# Substitutions in a minibinder against a Paenibacillus DUF4332 protein

The target was a DUF4332 domain-containing protein from Paenibacillus.

Target sequence: MKNNKPPKLDLSTQERAALRKNKIKTSEIVHFTTDQLISLLSISEQRARELRARSEFQSIPSIGPKFAEDLIQLGYYSLDELRDKEGAVLFEELEKLCGVTIDPCVEDQFRLVIHYAGYPNSSKQWWDFTEERKKYRESSKDIQMKDK

Starting binder sequence: DLEELRDVKDKFDDYFGPDAFERNIEAVRAGELSEEKFLERLSIYKSRYGKPISPKALEAILALAQ

Backbone model:
Amino acid sequence: MKNNKPPKLDLSTQERAALRKNKIKTSEIVHFTTDQLISLLSISEQRARELRARSEFQSIPSIGPKFAEDLIQLGYYSLDELRDKEGAVLFEELEKLCGVTIDPCVEDQFRLVIHYAGYPNSSKQWWDFTEERKKYRESSKDIQMKDK
Amino acid sequence: DLEELRDVKDKFDDYFGPDAFERNIEAVRAGELSEEKFLERLSIYKSRYGKPISPKALEAILALAQ
């Protein structure tokens, strides 16, 4: 099932007006380059990067604006940048960044976006990665115990 | 508290994507998702937004999933 809802981007009044003037829907932002967004919306390069990244991440089924923000906070602005990453590693980095323990289902969202970087036509949801995560964590416990 | 229930739903969807709360409710009703797993997912309200779900709101949420 594809995510057909528009992304939540926290657009400014000026940004909304510029989209309206150019007859661009919020859902279409992902199809524009950063340079096009800078020109069309009269915004900074950094803001254009953020808008495009938030739009791209939220186009993935079962990915919301808060998790998209987490990816950006970790320094990722595209699915292509996630292609060679590991979900467990990114999850640990998020916990370190936030200074708190986070529910394991969030690791499944990392695994999902990495999957979409290689398989953009997938219909998978983040809960399809729960068994993979549990098996990984069980194997990590076994390795940890052996290395003691 | 209809206000707390809506906030829990909005924050759940902000994390897990549009309509995620409703889909999880429907999955529990259908026996496709356990209540235990749904409660685990709901815990993001505390872990990511710093707000424990009140027992009253939690009771209301689980009642929706019947």

All structures and binding effects described here were predicted by computation, and none was measured.

1. G17I and R41Y altered the binder's first loop and helix 3. The starting sequence, which served as the working design, had no reliable placement on the target, so neither old residue had assignable contacts. The predicted effect on affinity was detrimental. The variant could not be placed either, leaving no contacts to explain the decline, and it was discarded.

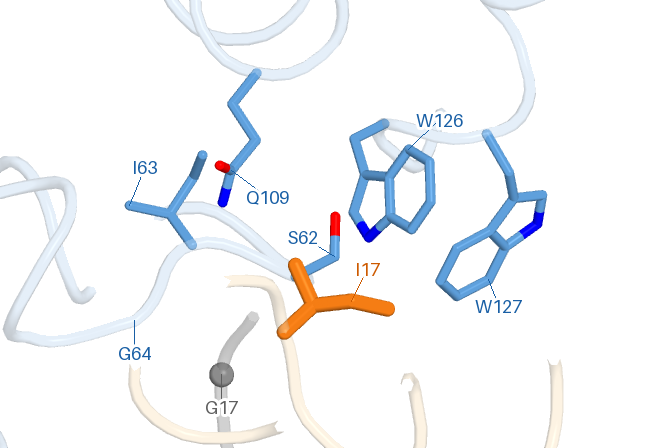
G17I near target Ser62, Gln109 and Trp126, with the old residue in gray, the new one in orange and target residues in blue. Here and below, any dashes link polar atoms that lie close in one sampled model; the discussion ignores those that don't recur across predictions.

2. G17W in the loop was combined with S43K, R48F and Y49W in helix 3, all at positions without known partners. The model indicated a worse binder. The added aromatic surface, although capable of hydrophobic packing, produced no defined interface, and the starting sequence was kept.

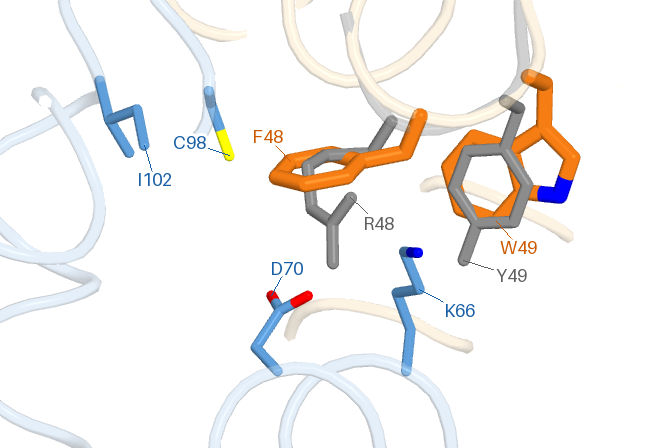
R48F and Y49W with target Lys66, Asp70, Cys98 and Ile102, the earlier binder superimposed on the variant.

3. K9A and F16H in helix 1 accompanied I44V and S47E in helix 3, again with no contacts established for the old residues. With these substitutions, binding was expected to be poorer. Positions 16 and 44 both became less hydrophobic, but the binder's placement remained too uncertain to link this to the outcome. None was retained.

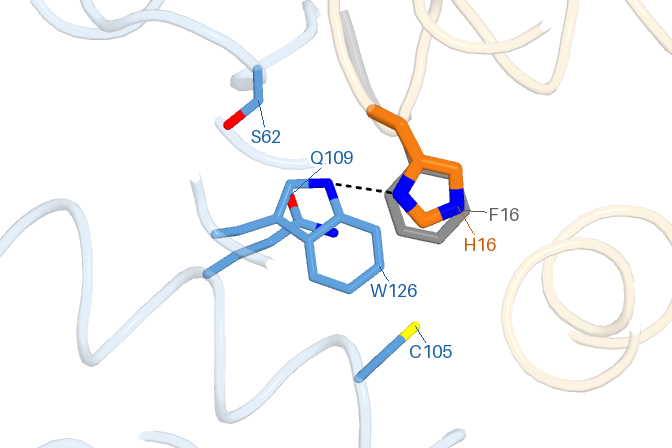
F16H with target Ser62, Cys105, Gln109 and Trp126.

4. S43G removed a small hydroxyl side chain, with no known partner, from helix 3. It was predicted to leave the interaction essentially unchanged. Glycine usually destabilizes helices, yet no net penalty was apparent. The complex remained undefined, and the substitution was not adopted.

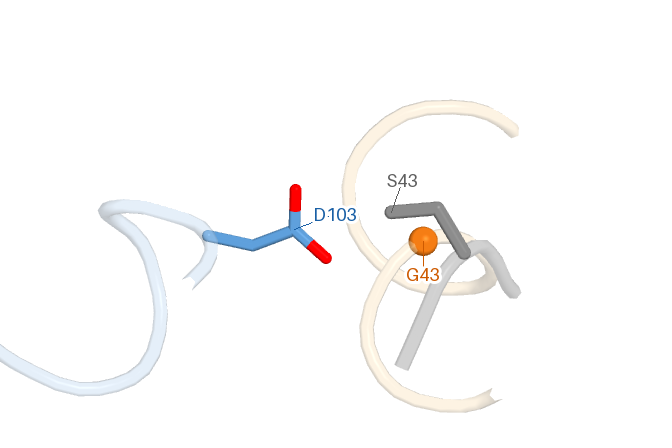
S43G with target Asp103.

5. D14E in helix 1, G17Y in the loop, and E40A and R48H in helix 3 replaced residues whose contacts were likewise unresolved. The computed effect on affinity was unfavorable. Removing charges from helix 3 while enlarging the loop residue gave no dependable binding geometry, so the cause stayed open and the design was dropped.

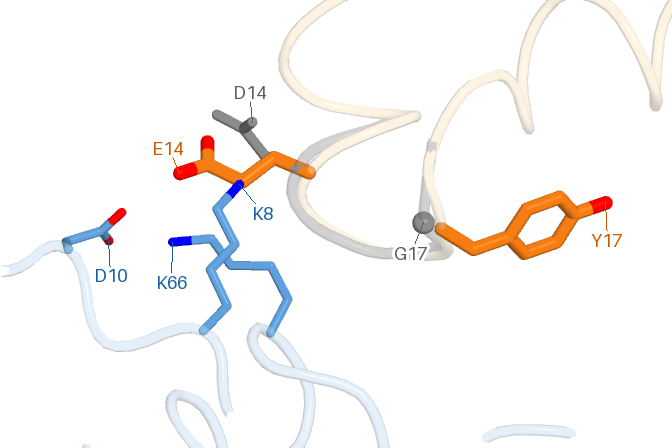
D14E and G17Y with target Lys8, Asp10 and Lys66, the earlier binder superimposed on the variant.

6. G17F and P18M made the unplaced binder's loop more hydrophobic, while S43K and R48K put lysines in helix 3. The result was a worse predicted binder. No credible interface emerged. Glycine and proline often shape turns, so their loss may have disturbed the loop. The working design stood.

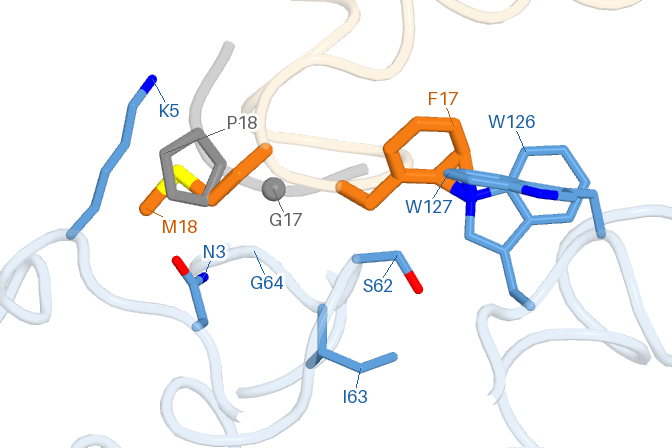
G17F and P18M with target residues including Asn3, Lys5, Ser62 and Trp126.

7. Y15R in helix 1, G17M in the loop, and E40N and I44M in helix 3 also changed positions with undetermined contacts. Binding was predicted to be poorer if these were made, and they were rejected. The complex was again unresolved. Every design replacing binder Gly17 had fared worse, suggesting that the loop needed glycine's backbone freedom, although none changed that position alone.

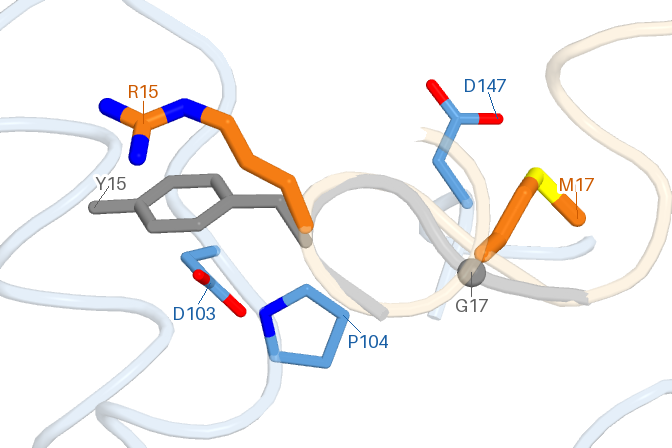
Y15R and G17M with target Asp103, Pro104 and Asp147, the earlier binder superimposed on the variant.

8. K37L exchanged a helix 3 lysine, with no assignable partner, for leucine. This substitution was predicted to strengthen the interaction greatly. The binder now adopted a defined position, with its Leu37 against target Thr130. A nonpolar side chain probably suited this surface, near target Trp126 and Trp127, because it could be buried without the cost of stripping water from a charge. The variant became the working design.

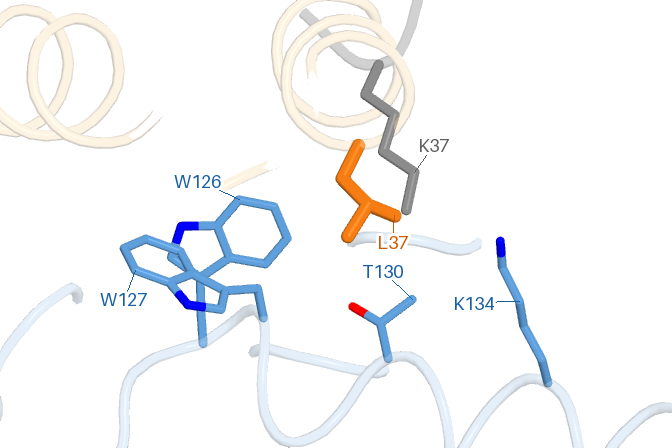
K37L with target Trp126, Trp127, Thr130 and Lys134.

9. A27R lengthened a helix 2 residue that rested against target Trp127. The predicted effect on affinity was strongly detrimental. Binder Arg27 still touched that tryptophan, but binder Asn24 and the Glu32 backbone lost hydrogen bonds to target Trp126 and Trp127, respectively, and binder Pro18 left target Asn3. Meanwhile, binder Phe16 gained packing against target Cys105 and Trp126, and the binder's Tyr15 backbone bonded to target Gln109. The binder seemed to have shifted, though these mixed changes did not clearly explain so large a decline. The design was set aside.

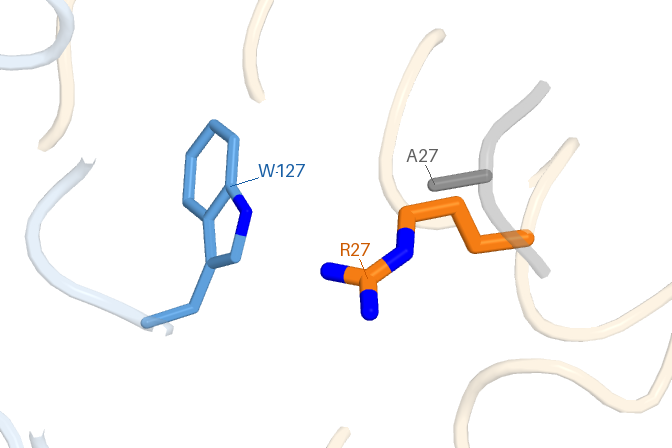
A27R with target Trp127.

10. D1M and D10E changed binder residues with no lasting target contact. They were combined with N24D in helix 2 and S43A in helix 3, where the old residues hydrogen-bonded to target Trp126 and Asp103, respectively. The model indicated no appreciable change in binding. Binder Asp24 kept the bond to the tryptophan and also packed against it, whereas Ala43, lacking a hydroxyl, only grazed target Asp103. Binder Tyr49 reached target Lys66, while positions 1 and 10 remained unengaged. Gains and losses may have cancelled, and the working design was unchanged.

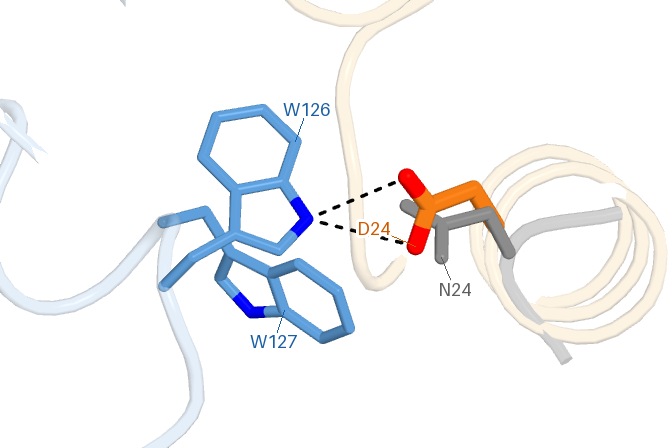
N24D with target Trp126 and Trp127.

11. P18Q was paired with N24D. Binder Pro18 had lain against target Asn3 and Lys5, and binder Asn24 had hydrogen-bonded to target Trp126. With this pair, binding was expected to be better. Binder Gln18 kept only the lysine contact, and Asp24 again both bonded to and packed against the tryptophan. Binder Ser47 gained packing and a hydrogen bond to the backbone of target Asp103. Binder Arg48 moved away from the like charge of target Lys66, although binder Glu40 lost its salt bridge to target Arg133. Releasing the proline's constraint may have let the binder settle more favorably, but neither substitution was tested alone. Both were carried forward.

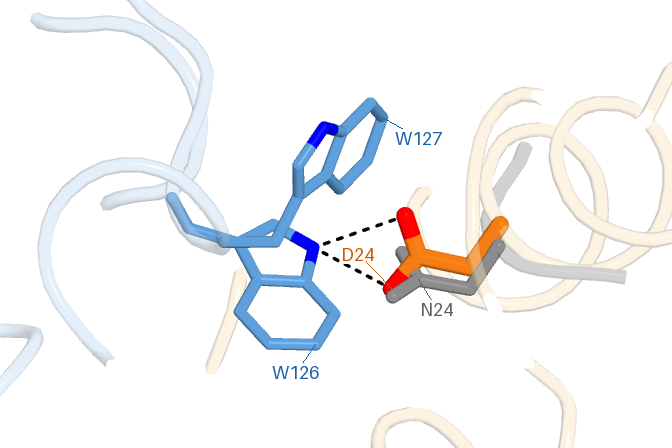
N24D beside target Trp126 and Trp127.

12. A27R was combined with S43G, I44V and S47T in helix 3. Binder Ala27 had touched target Trp127, binder Ile44 had touched target Cys105, and both serines had hydrogen-bonded to target Asp103. Together the substitutions strengthened the predicted interaction, and all entered the working design. Binder Arg27 and Arg23 lay against target Trp127, while binder Thr47 packed against and bonded to target Asp103. The smaller Gly43 and Val44 made only glancing contact, perhaps making room for binder Glu40, which now met target Pro104 and bonded to the Cys105 backbone. Binder Asp24 and Leu33 lost contact with target Trp126 and Trp127, respectively. No single substitution could be credited, but the contrast with design 9 suggested that the effect of Arg27 depended on its accompanying changes.

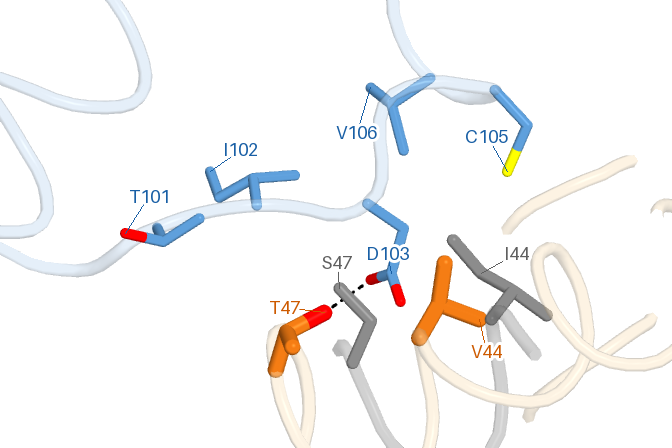
S47T and I44V with target Thr101, Ile102, Asp103, Cys105 and Val106.

13. V44R replaced a helix 3 valine that only brushed target Asp103 and Val106. The computed effect on affinity was severely detrimental. Binder Arg44 formed a salt bridge with target Asp70 and packed against target Val106, but binder Tyr15 lost its own contact with that valine. Binder Arg23 and Glu40 also separated from target Trp127 and Pro104, respectively. The long, charged side chain probably crowded existing packing, at a cost that new contacts, including a salt bridge from binder Asp14 to target Lys8, did not repay. Binder Val44 was retained.

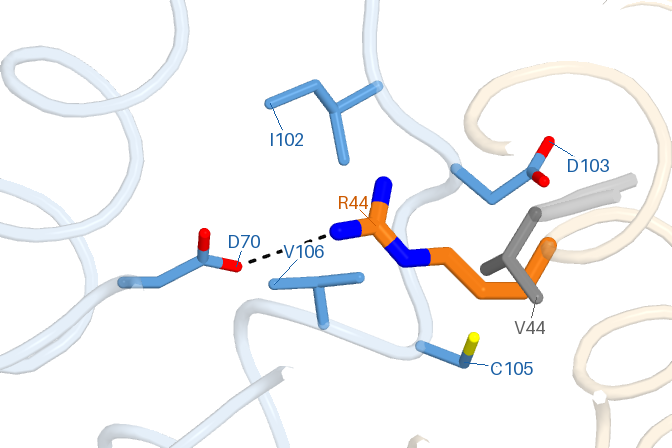
V44R with target Asp70, Ile102, Asp103, Cys105 and Val106.

14. D14E was made together with E40F, T47Q and R48E. Binder Asp14 had shared a backbone hydrogen bond with target Lys66, and binder Thr47 had bonded to target Asp103. Binder Glu40 and Arg48 had formed salt bridges with target Arg133 and Asp70, respectively. The outcome was a far worse predicted binder, which could no longer be placed reliably and was discarded. Charge complementarity was plausibly lost, since phenylalanine could not pair with target Arg133 and glutamate at position 48 would repel target Asp70. The individual effects could not be separated.

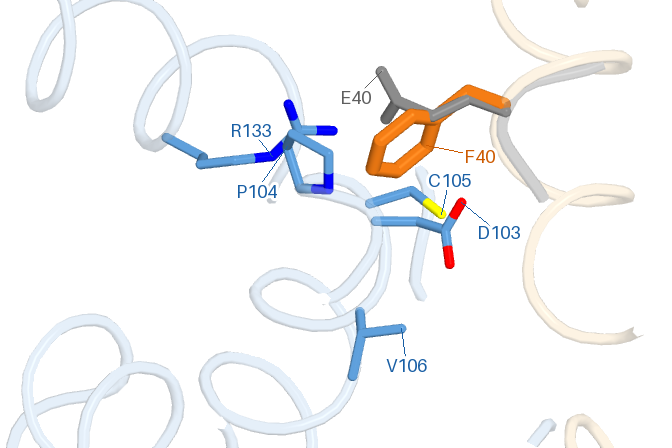
E40F with target Asp103, Pro104, Cys105, Val106 and Arg133, the variant superimposed on the earlier design.

15. D14S and Y15E changed neighbors in helix 1. Binder Asp14 had bonded through its backbone to target Lys66. Binder Tyr15 had packed against target Lys66, Phe67 and Val106, hydrogen-bonded to Asp70 and shared a backbone bond with Gly64. With these substitutions, binding was expected to be much poorer. Binder Ser14 preserved its backbone bond, whereas Glu15 kept only the lysine contact, gained a backbone bond to target Gln109 and brought negative charge close to target Asp70. Loss of the ring and the new repulsion were the likeliest causes, although Y15E was not tested alone. Neither substitution was kept.

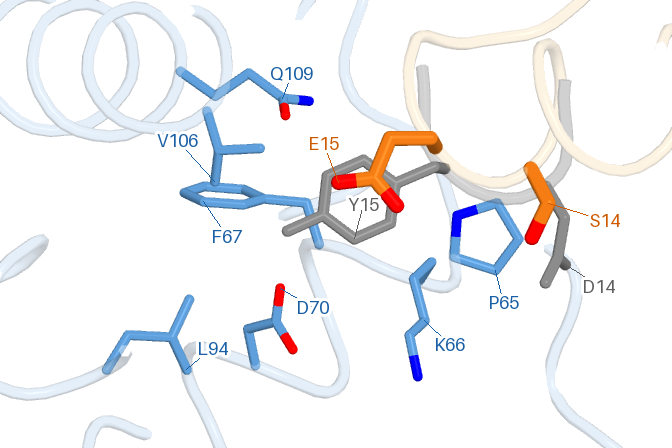
Y15E and D14S with target residues including Lys66, Phe67, Asp70, Val106 and Gln109.

16. Y49E replaced a helix 3 tyrosine that leaned on target Lys66. It was predicted to weaken the interaction. Despite its complementary charge, binder Glu49 found no stable partner. Binder Asp24 and Arg27 gained hydrogen bonds to target Trp126 and Gln125, but binder Arg23, Leu37 and Glu40 lost packing contacts. A ring lying along the lysine's hydrocarbon chain was apparently more useful than a nearby carboxylate, and the tyrosine stayed.

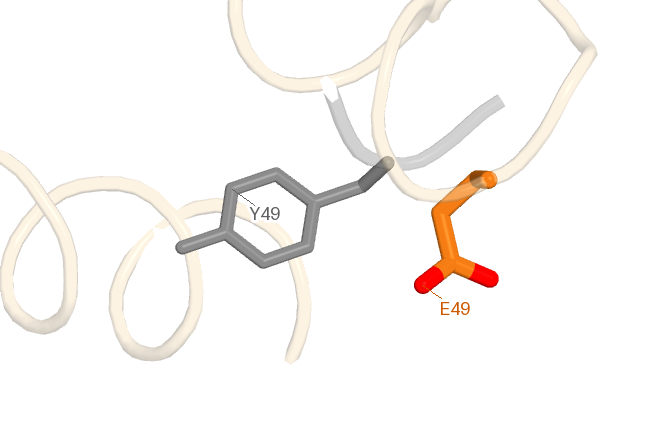
Y49E with the earlier binder superimposed on the variant and no target residue near enough to be drawn.

17. F16L exchanged a helix 1 aromatic residue, which rested on target Gln109, for a smaller aliphatic one. The modelled effect on affinity was strongly detrimental. Binder Leu16 still touched the glutamine, which binder Tyr15 now also engaged, and binder Leu37 regained target Thr130. However, binder Arg23 left target Trp127, and binder Glu40 lost its packing with target Pro104 and its bond to the Cys105 backbone. These distant changes suggested that the phenyl ring helped set the binder's orientation. The substitution was rejected.

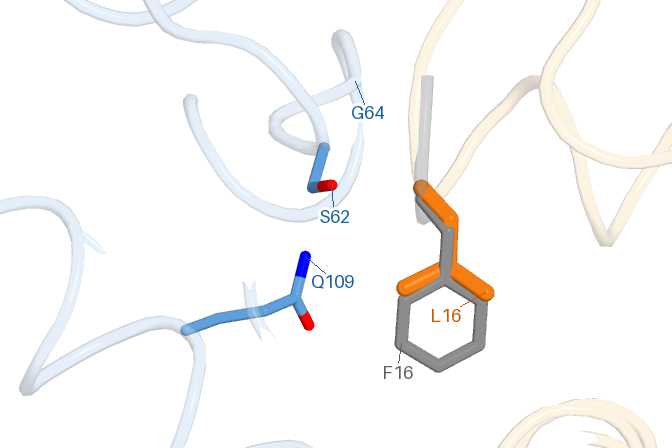
F16L with target Ser62, Gly64 and Gln109.

Design 12 was the best overall, carrying P18Q, N24D, A27R, K37L, S43G, I44V and S47T. It had a confidently modelled interface and was predicted to bind far better than the starting sequence.

Final binder sequence: DLEELRDVKDKFDDYFGQDAFERDIERVRAGELSEELFLERLGVYKTRYGKPISPKALEAILALAQ

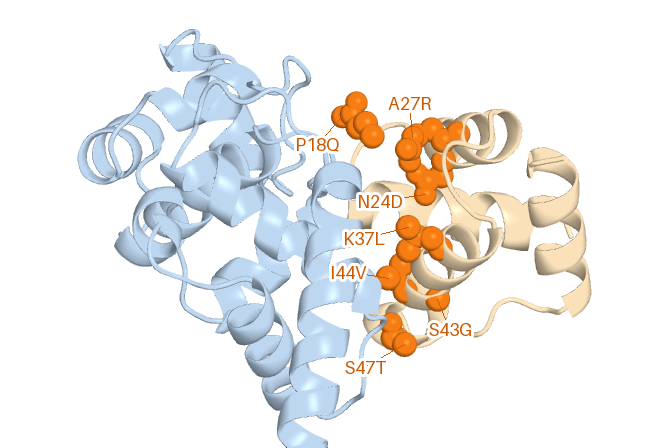
The final complex, with the target in pale blue, the binder in pale orange and side chains that differ from the start as orange spheres.

Against this target, the predictions favored a nonpolar residue at binder position 37, near target Trp126 and Thr130, where leucine gave the only improvement traceable to a single substitution. They also favored aromatic residues: binder Tyr15 against target Lys66, Phe67 and Val106, binder Phe16 against target Gln109, and binder Tyr49 against target Lys66. In the preferred model, binder Leu33 and Arg41 helped cover target Trp126, and binder Arg23 and Arg27 covered target Trp127.

Around this packing, the favored design matched polar groups, pairing binder Asp19, Glu40, Thr47 and Arg48 with target Lys5, Arg133, Asp103 and Asp70, respectively. Support for glycine at binder position 17 and small residues at 43 and 44 came mainly from combined substitutions and was less certain. The predictions disfavored glutamate at binder position 15 or 49, leucine at 16, arginine at 44, and joint disruption of the helix 3 salt bridges.